Designing an antibody Fv against a DUF1797 family protein

The starting design is an antibody Fv that sits across strands of its target, a DUF1797 family protein from Lactobacillaceae, and reaches a neighbouring helix and loops.

Target: MMKSKLIPIIKRLQAMTLAKDAHDQRREFTAYGVYVCEVIYRQSENEFIIVRNREQEQLVFDDLDLAAIEIFNCLYDFYESF

Starting design: VH: EVQLQQSGAELVKPGASVKLSCTASGFTSTRNFAHWVKQRPEQGLEWIGRIDMEDGDIRYDPKFQGKATITADTSSNSAYLQVSSLTSEDTAVYYCARRLRGKFGMAYWGQGTSVTVSS VL: DIQMTQTTSSLSASLGDRVTISCRASQDIINLLNWYQQKPDGTVKLLIYYSSNLQSGVPSRFSGSGSGTDYSLTISNLEQEDVATYFCQQDLKYPATFGGGTKLEIK

The predicted pose of the binder on its target:
Amino acid sequence: MMKSKLIPIIKRLQAMTLAKDAHDQRREFTAYGVYVCEVIYRQSENEFIIVRNREQEQLVFDDLDLAAIEIFNCLYDFYESF
Amino acid sequence: EVQLQQSGAELVKPGASVKLSCTASGFTSTRNFAHWVKQRPEQGLEWIGRIDMEDGDIRYDPKFQGKATITADTSSNSAYLQVSSLTSEDTAVYYCARRLRGKFGMAYWGQGTSVTVSS
Amino acid sequence: DIQMTQTTSSLSASLGDRVTISCRASQDIINLLNWYQQKPDGTVKLLIYYSSNLQSGVPSRFSGSGSGTDYSLTISNLEQEDVATYFCQQDLKYPATFGGGTKLEIK
Repeated sequence: MMKSKLIPIIKRLQAMTLAKDAHDQRREFTAYGVYVCEVIYRQSENEFIIVRNREQEQLVFDDLDLAAIEIFNCLYDFYESF
Repeated sequence: EVQLQQSGAELVKPGASVKLSCTASGFTSTRNFAHWVKQRPEQGLEWIGRIDMEDGDIRYDPKFQGKATITADTSSNSAYLQVSSLTSEDTAVYYCARRLRGKFGMAYWGQGTSVTVSS
Repeated sequence: DIQMTQTTSSLSASLGDRVTISCRASQDIINLLNWYQQKPDGTVKLLIYYSSNLQSGVPSRFSGSGSGTDYSLTISNLEQEDVATYFCQQDLKYPATFGGGTKLEIK
């Protein structure tokens, strides 16, 4: 059975667009129990903000697919560093 | 370099309408939002609304619906604010500002337009 | 609507001082907090975005911090040109809302 790593990310992002409070507008992505990146949904303009490695770097996407790809890349980069 | 130039000061009578303009130069695309912000004398900043310069979508603070009308002309890279049924509470400086799509905050501001409502 | 509160409306300090201006949101705004400076002549500019990022062209003596509902702007080594009113603004939901402003004066 082939499992998509991207589909669970897409489903998380879709669920965030329906969220009503701030706790549901933020999701952490971890690997091996360690923080890798975080996504924030900015409701005003329907944007996904991706924060990598708790750094000052924030990337903003107004396209769900592009946001999902960025999150996937963050997780892949982290796995490659081990 | 991005510059926002707003129209000149206005002295208007109660009950009239005024239309303010804000023209941008130095933008390379329409991927930005034009915001309007009100500041009454000795008061803070109050957001009126914004127009998406790419698709024309408009959002207002509910307090300004029916009072304010935001429009744009993308060919001249201009945004407009019309304030109707003027009262003394509309006496204020009105700022335009731009937020680039994909960025944070209103990075570019016009110089402000003073509107005085007096009889 | 998200309420933004700056409890200090005016602040007086000396040249070279370090000052901190506070801002509180009525709910968690997840670091979507910007700071603006309004000079006495009415000129407004963006100083800090996303809680702590310095806007291009802004002196490094300005810094921002905070999370959740509590945010602050710090000005180190205060200079005469820093005389202005400082506003916080939440960037999460419309209507966009500003704090009431903190007016900074030099003694």

Structures and outcomes alike are computed, so every statement about binding is a prediction from a modelled interface. Numbering is sequential along each chain. Binder residues are marked heavy or light, and all others belong to the target.

Heavy Phe104 and light Ile30, Leu32 and Tyr50 cover a patch around Ile40, Ile49, Gln58 and Val60. Heavy-chain arginines pair with Glu45, Glu47 and Asp62, while light CDR3 runs along Arg42 to Glu45. Each variant is compared with the parent, the best design so far.

1. What does Y50H do in light CDR2? Predicted binding is much weaker. The tyrosine lay against Ile40 and Gln58, whereas histidine only hydrogen-bonds to Gln58, and light Leu32 loses Ile49. A polar contact seems a poor exchange for the larger ring's packing.

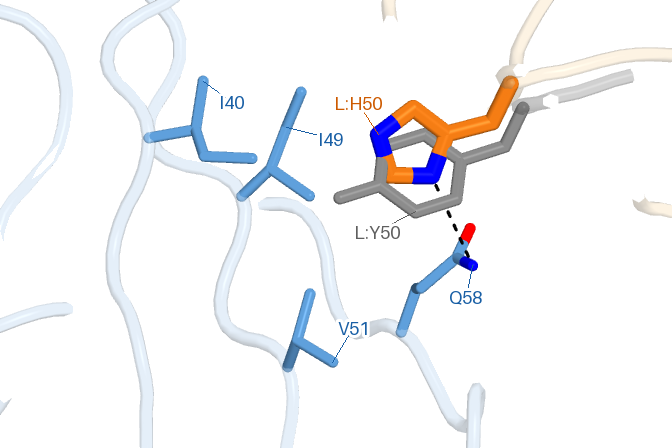
Light Y50H near Ile40, Ile49 and Gln58, with the old side chain gray, the new one orange and target residues blue. The close-ups each come from a single predicted structure, whose polar contacts are dashed; the text follows the consensus of the predictions, so the two can differ.

2. And Y49N, next door in the light framework? This variant is predicted to bind worse. Neither residue holds a steady contact with the target, so direct contacts do not explain it. Heavy Phe104 loses Gln58, hinting that the tyrosine supports nearby loops.

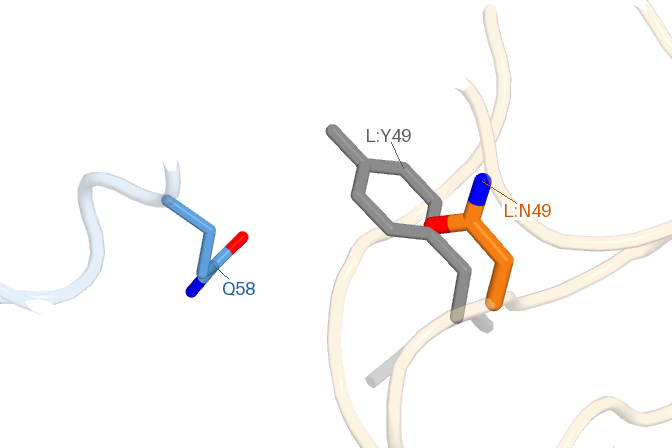
Light Y49N, shown with Gln58.

3. What happens when light I30W, K93R and Y94H come together? Predicted binding is stronger, and this becomes the parent. In CDR1, light Trp30 keeps the isoleucine's contacts with Gln25, Arg26 and Ile40 and extends to Asp24. In CDR3, light Arg93 forms a salt bridge with Asp24, where lysine had rested on Gln43. Light His94 retains the contacts with Ser44 and Glu45 and adds a backbone hydrogen bond to Ser44. Engaging Asp24 plausibly helps, but no single edit can take the credit.

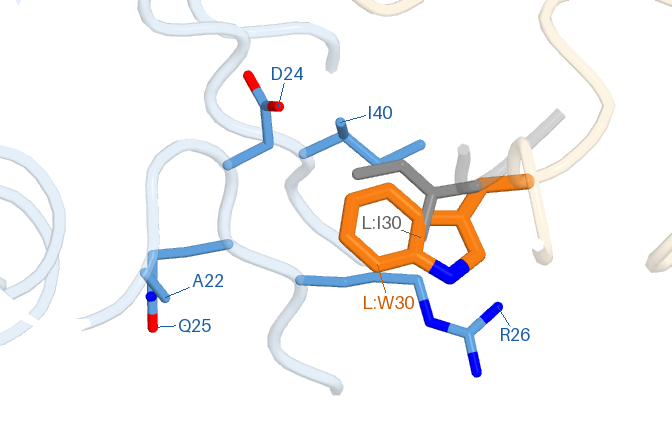
Light I30W beside Asp24, Gln25, Arg26 and Ile40.

4. How do heavy R99Y and R101G, both in CDR3, fare alongside light W30R? The result is predicted to bind much worse. Heavy Tyr99 replaces a like-charge encounter with Arg42 by a hydrogen bond, but gives up salt bridges to Glu45 and Glu47. Heavy Gly101 cannot pair with Asp62. Light Arg30 loses Asp24 and Gln25 and puts positive charge beside Arg26. Any of these could contribute.

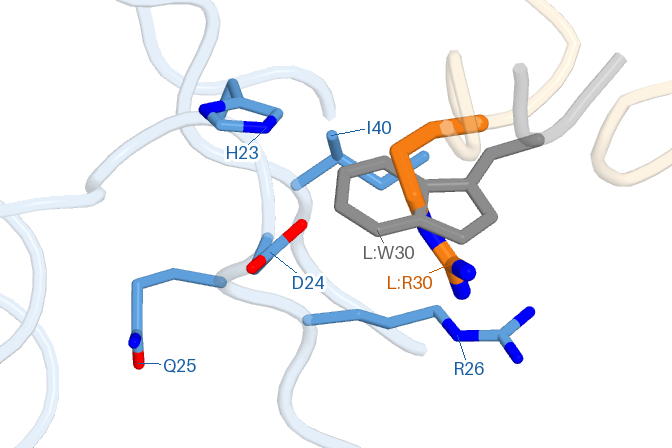
Light W30R beside Asp24, Gln25, Arg26 and Ile40.

5. What follows from F104P in heavy CDR3? Predicted binding is far weaker. Phenylalanine covered Ile49, Gln58 and Val60, and proline makes no steady contact. It probably leaves this largely hydrophobic patch bare, and may also constrain the loop.

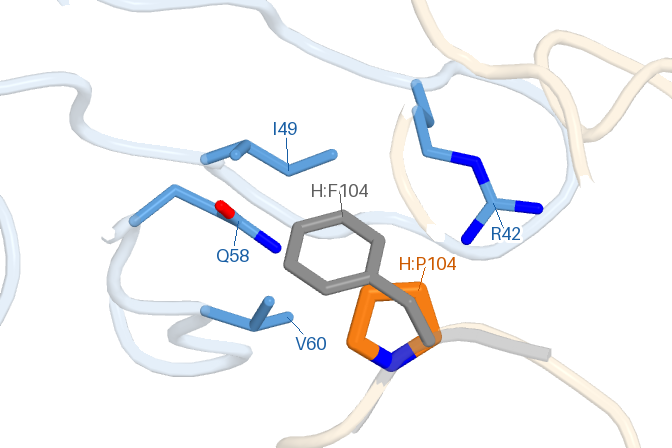
Heavy F104P with Arg42, Ile49, Gln58 and Val60.

6. What about A96Y in light CDR3? The variant is predicted to bind better and is carried forward. Alanine had no steady contact, while tyrosine packs against Glu45 and hydrogen-bonds to it, though light His94 stops packing there. The longer side chain appears to bridge a gap, with a hydroxyl suited to the carboxylate.

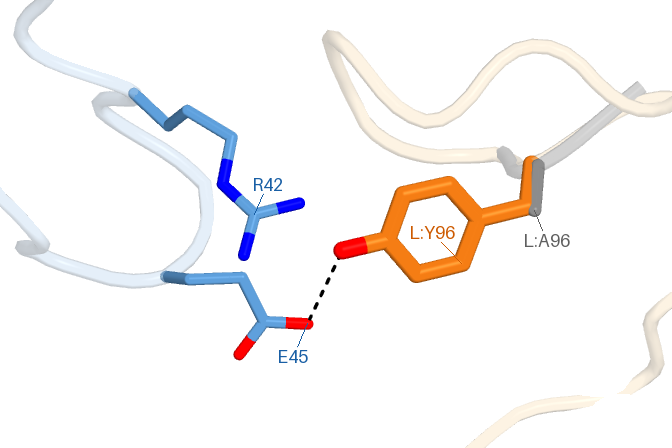
Light A96Y with Arg42 and Glu45.

7. How does F33N in heavy CDR1 compare? Predicted binding is essentially unchanged, and the parent stays. Phenylalanine only grazed Glu45 and Glu47, and asparagine grazes Glu45, so there was probably little to lose.

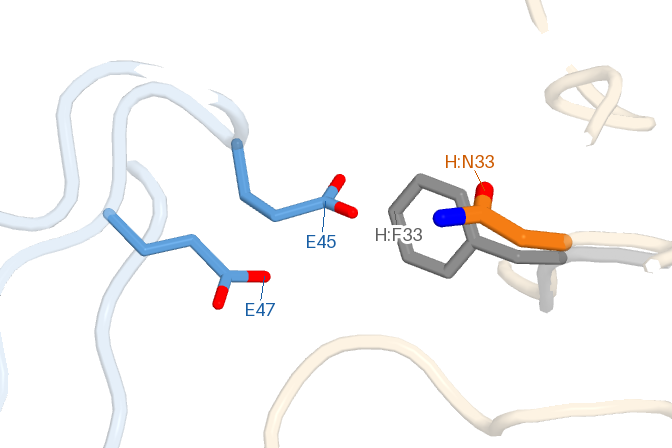
Heavy F33N near Glu45 and Glu47.

8. What is the effect of L32Q in light CDR1? Predicted binding becomes much weaker. Leucine nestled against Ile40 and Ile49, which glutamine merely brushes, and light Asp91 loses its salt bridge to Arg42. A polar amide is likely a poor partner for these isoleucines.

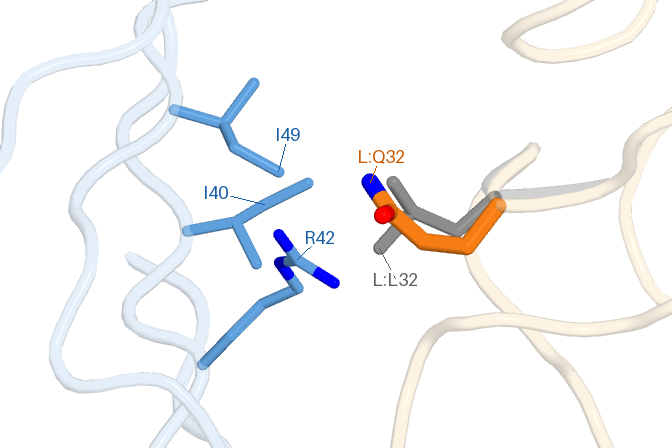
Light L32Q with Ile40, Arg42 and Ile49.

9. Where does L92Y in light CDR3 lead? To weaker predicted binding. Leucine lay against Asp24, whereas tyrosine lies against Gln25. Light Trp30 loses both of those residues, and light Arg93 stops packing on Asp24. The bigger ring seems to unsettle its neighbours.

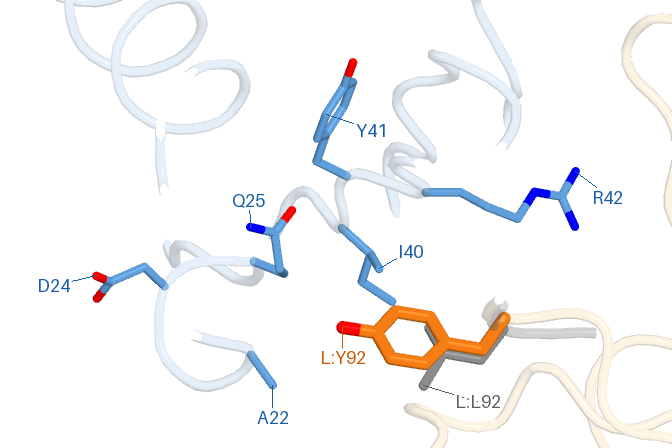
Light L92Y among Asp24, Gln25, Ile40 and Arg42.

10. What if light L92Y comes with heavy R59H and R101T? This combination is also predicted to bind worse than the parent. In CDR2, heavy His59 preserves the hydrogen bond to the Ser44 backbone, but heavy Thr101 gives up the Asp62 salt bridge. Light Tyr92 makes only glancing contacts, and its neighbours lose the same packing as before. Since L92Y alone was unfavorable, the heavy edits are hard to judge.

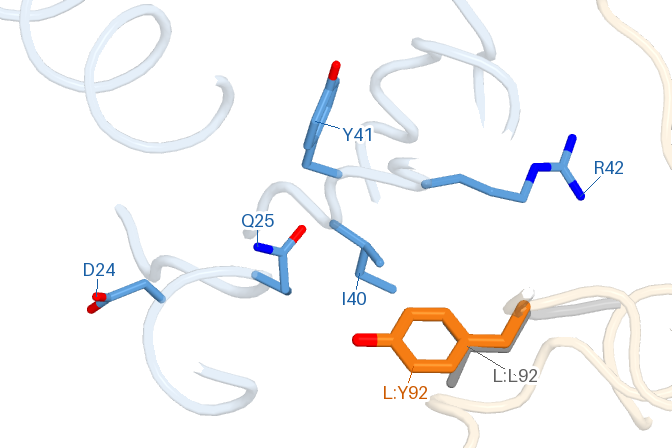
Light L92Y with Asp24, Gln25, Ile40, Tyr41 and Arg42.

11. How does light CDR3 respond to R93K, H94L and Y96A? Predicted binding is weaker. Light Lys93 keeps the charge but not the Asp24 salt bridge. Light Leu94 still touches Ser44 but lacks the histidine's hydrogen bonds, and light Ala96 no longer reaches Glu45. Losing polar partners for these acidic residues is a plausible cause.

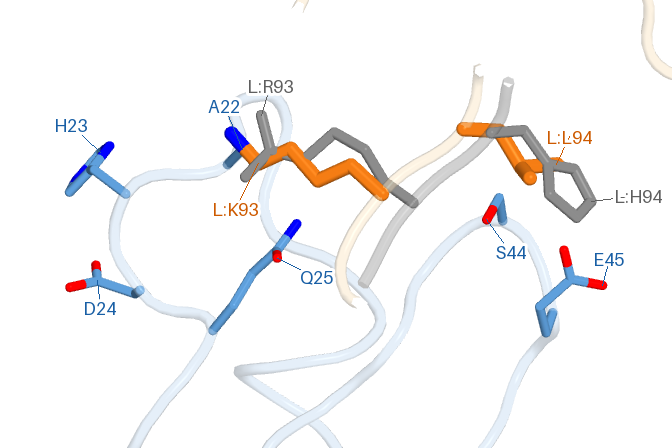
Light H94L and R93K with Asp24, Gln25, Ser44 and Glu45.

12. What does Y50S do in light CDR2? The variant is predicted to bind worse. Serine hydrogen-bonds to Gln58 where tyrosine packed against it, and light Asn53 loses its own bond to Gln58. As with histidine, a hydrogen bond apparently cannot replace the tyrosine's broad face.

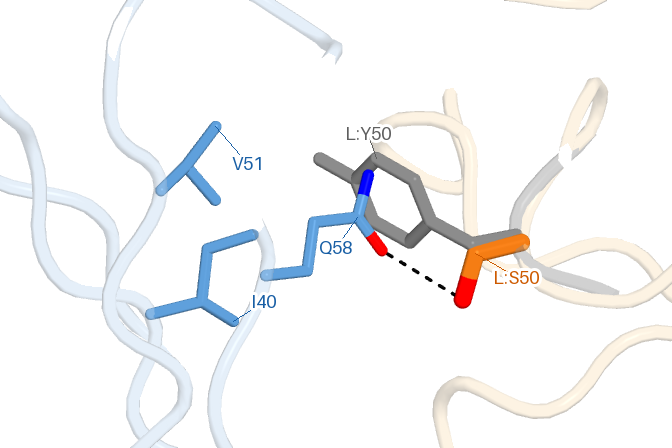
Light Y50S with Ile40, Val51 and Gln58.

13. What comes of D91W in light CDR3? Predicted binding is stronger, making this the new parent. Tryptophan gives up the aspartate's salt bridge with Arg42 but keeps the backbone hydrogen bond. Light Tyr96 gains a hydrogen bond to Arg42 while ceasing to pack on Glu45, and heavy Arg99 loses its Glu45 salt bridge. These contacts do not fully explain the gain. Perhaps the ring fills space or avoids the cost of burying a charge.

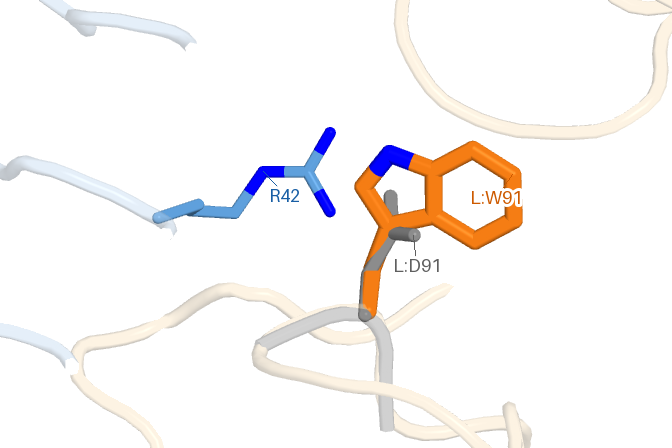
Light D91W beside Arg42.

14. What happens with heavy F104Y plus light L32Q and R93L? The design is predicted to bind far worse, and it shifts on the target. Heavy Tyr104 keeps Ile49 but loses Gln58 and Val60. Light Gln32 again lacks the leucine's packing, and light Leu93 abandons Asp24. L32Q was costly alone, so the added hydroxyl cannot be singled out.

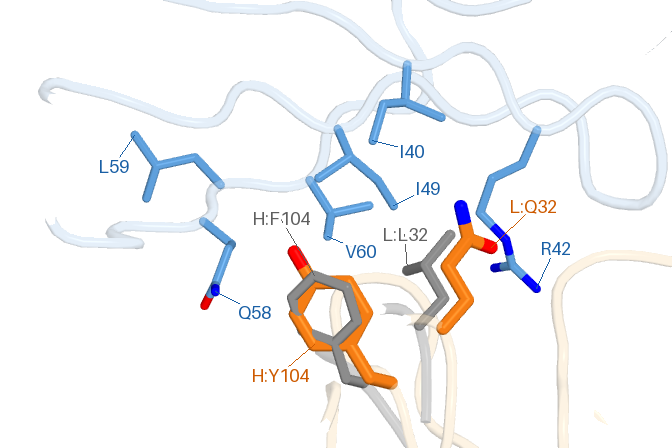
Heavy F104Y and light L32Q with Ile40, Arg42, Ile49, Gln58 and Val60.

15. And light W30I, H94L and Y96A together? Predicted binding is much weaker. Light Ile30 keeps Arg26 and Ile40 but not Asp24 or Gln25. Light Leu94 holds on to Ser44 yet cannot hydrogen-bond to Glu45, and light Ala96 loses the tyrosine's bonds to Arg42 and Glu45. Reduced coverage and lost hydrogen bonds may share the blame.

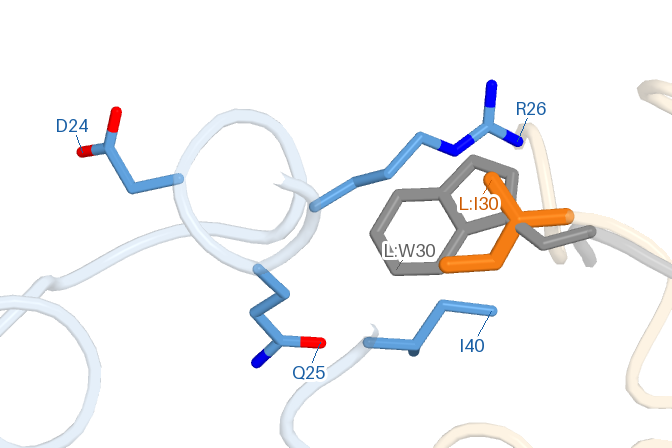
Light W30I with Asp24, Gln25, Arg26 and Ile40.

The best design is variant 13, carrying light I30W, D91W, K93R, Y94H and A96Y. It is predicted to bind far better than the start, and its interface is modelled with confidence.

Final design: VH: EVQLQQSGAELVKPGASVKLSCTASGFTSTRNFAHWVKQRPEQGLEWIGRIDMEDGDIRYDPKFQGKATITADTSSNSAYLQVSSLTSEDTAVYYCARRLRGKFGMAYWGQGTSVTVSS VL: DIQMTQTTSSLSASLGDRVTISCRASQDIWNLLNWYQQKPDGTVKLLIYYSSNLQSGVPSRFSGSGSGTDYSLTISNLEQEDVATYFCQQWLRHPYTFGGGTKLEIK

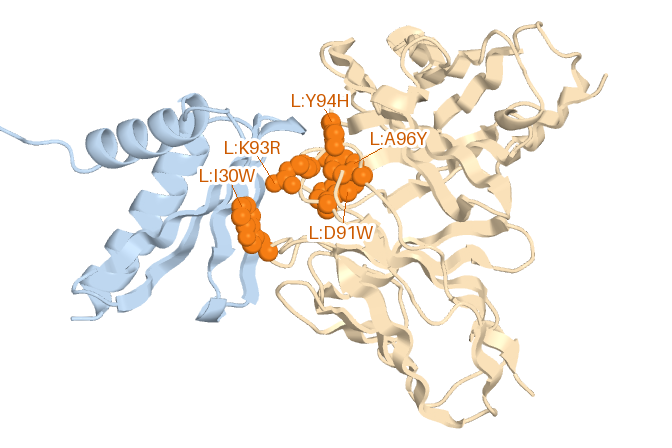
The final complex, with the target pale blue, the binder pale orange and side chains that differ from the start as orange spheres.

What does this target want? The predictions favor hydrophobic cover from heavy Phe104 over Ile49 and Val60 and from light Leu32 over Ile40 and Ile49, with light Tyr50 against Gln58. They favor tryptophan at light 91 beside Arg42, and light Tyr96 hydrogen-bonding to Arg42 and Glu45. Light Trp30 and Arg93 at Asp24 and light His94 at Ser44 and Glu45 are supported as a group. Heavy Arg50, Arg99 and Arg101 supply positive partners for Glu45, Glu47 and Asp62, though none was tested alone.

The predictions argue against proline at heavy 104, smaller or more polar replacements at light 32 and 50, tyrosine at light 92, and asparagine at light 49, even though that position makes no steady contact.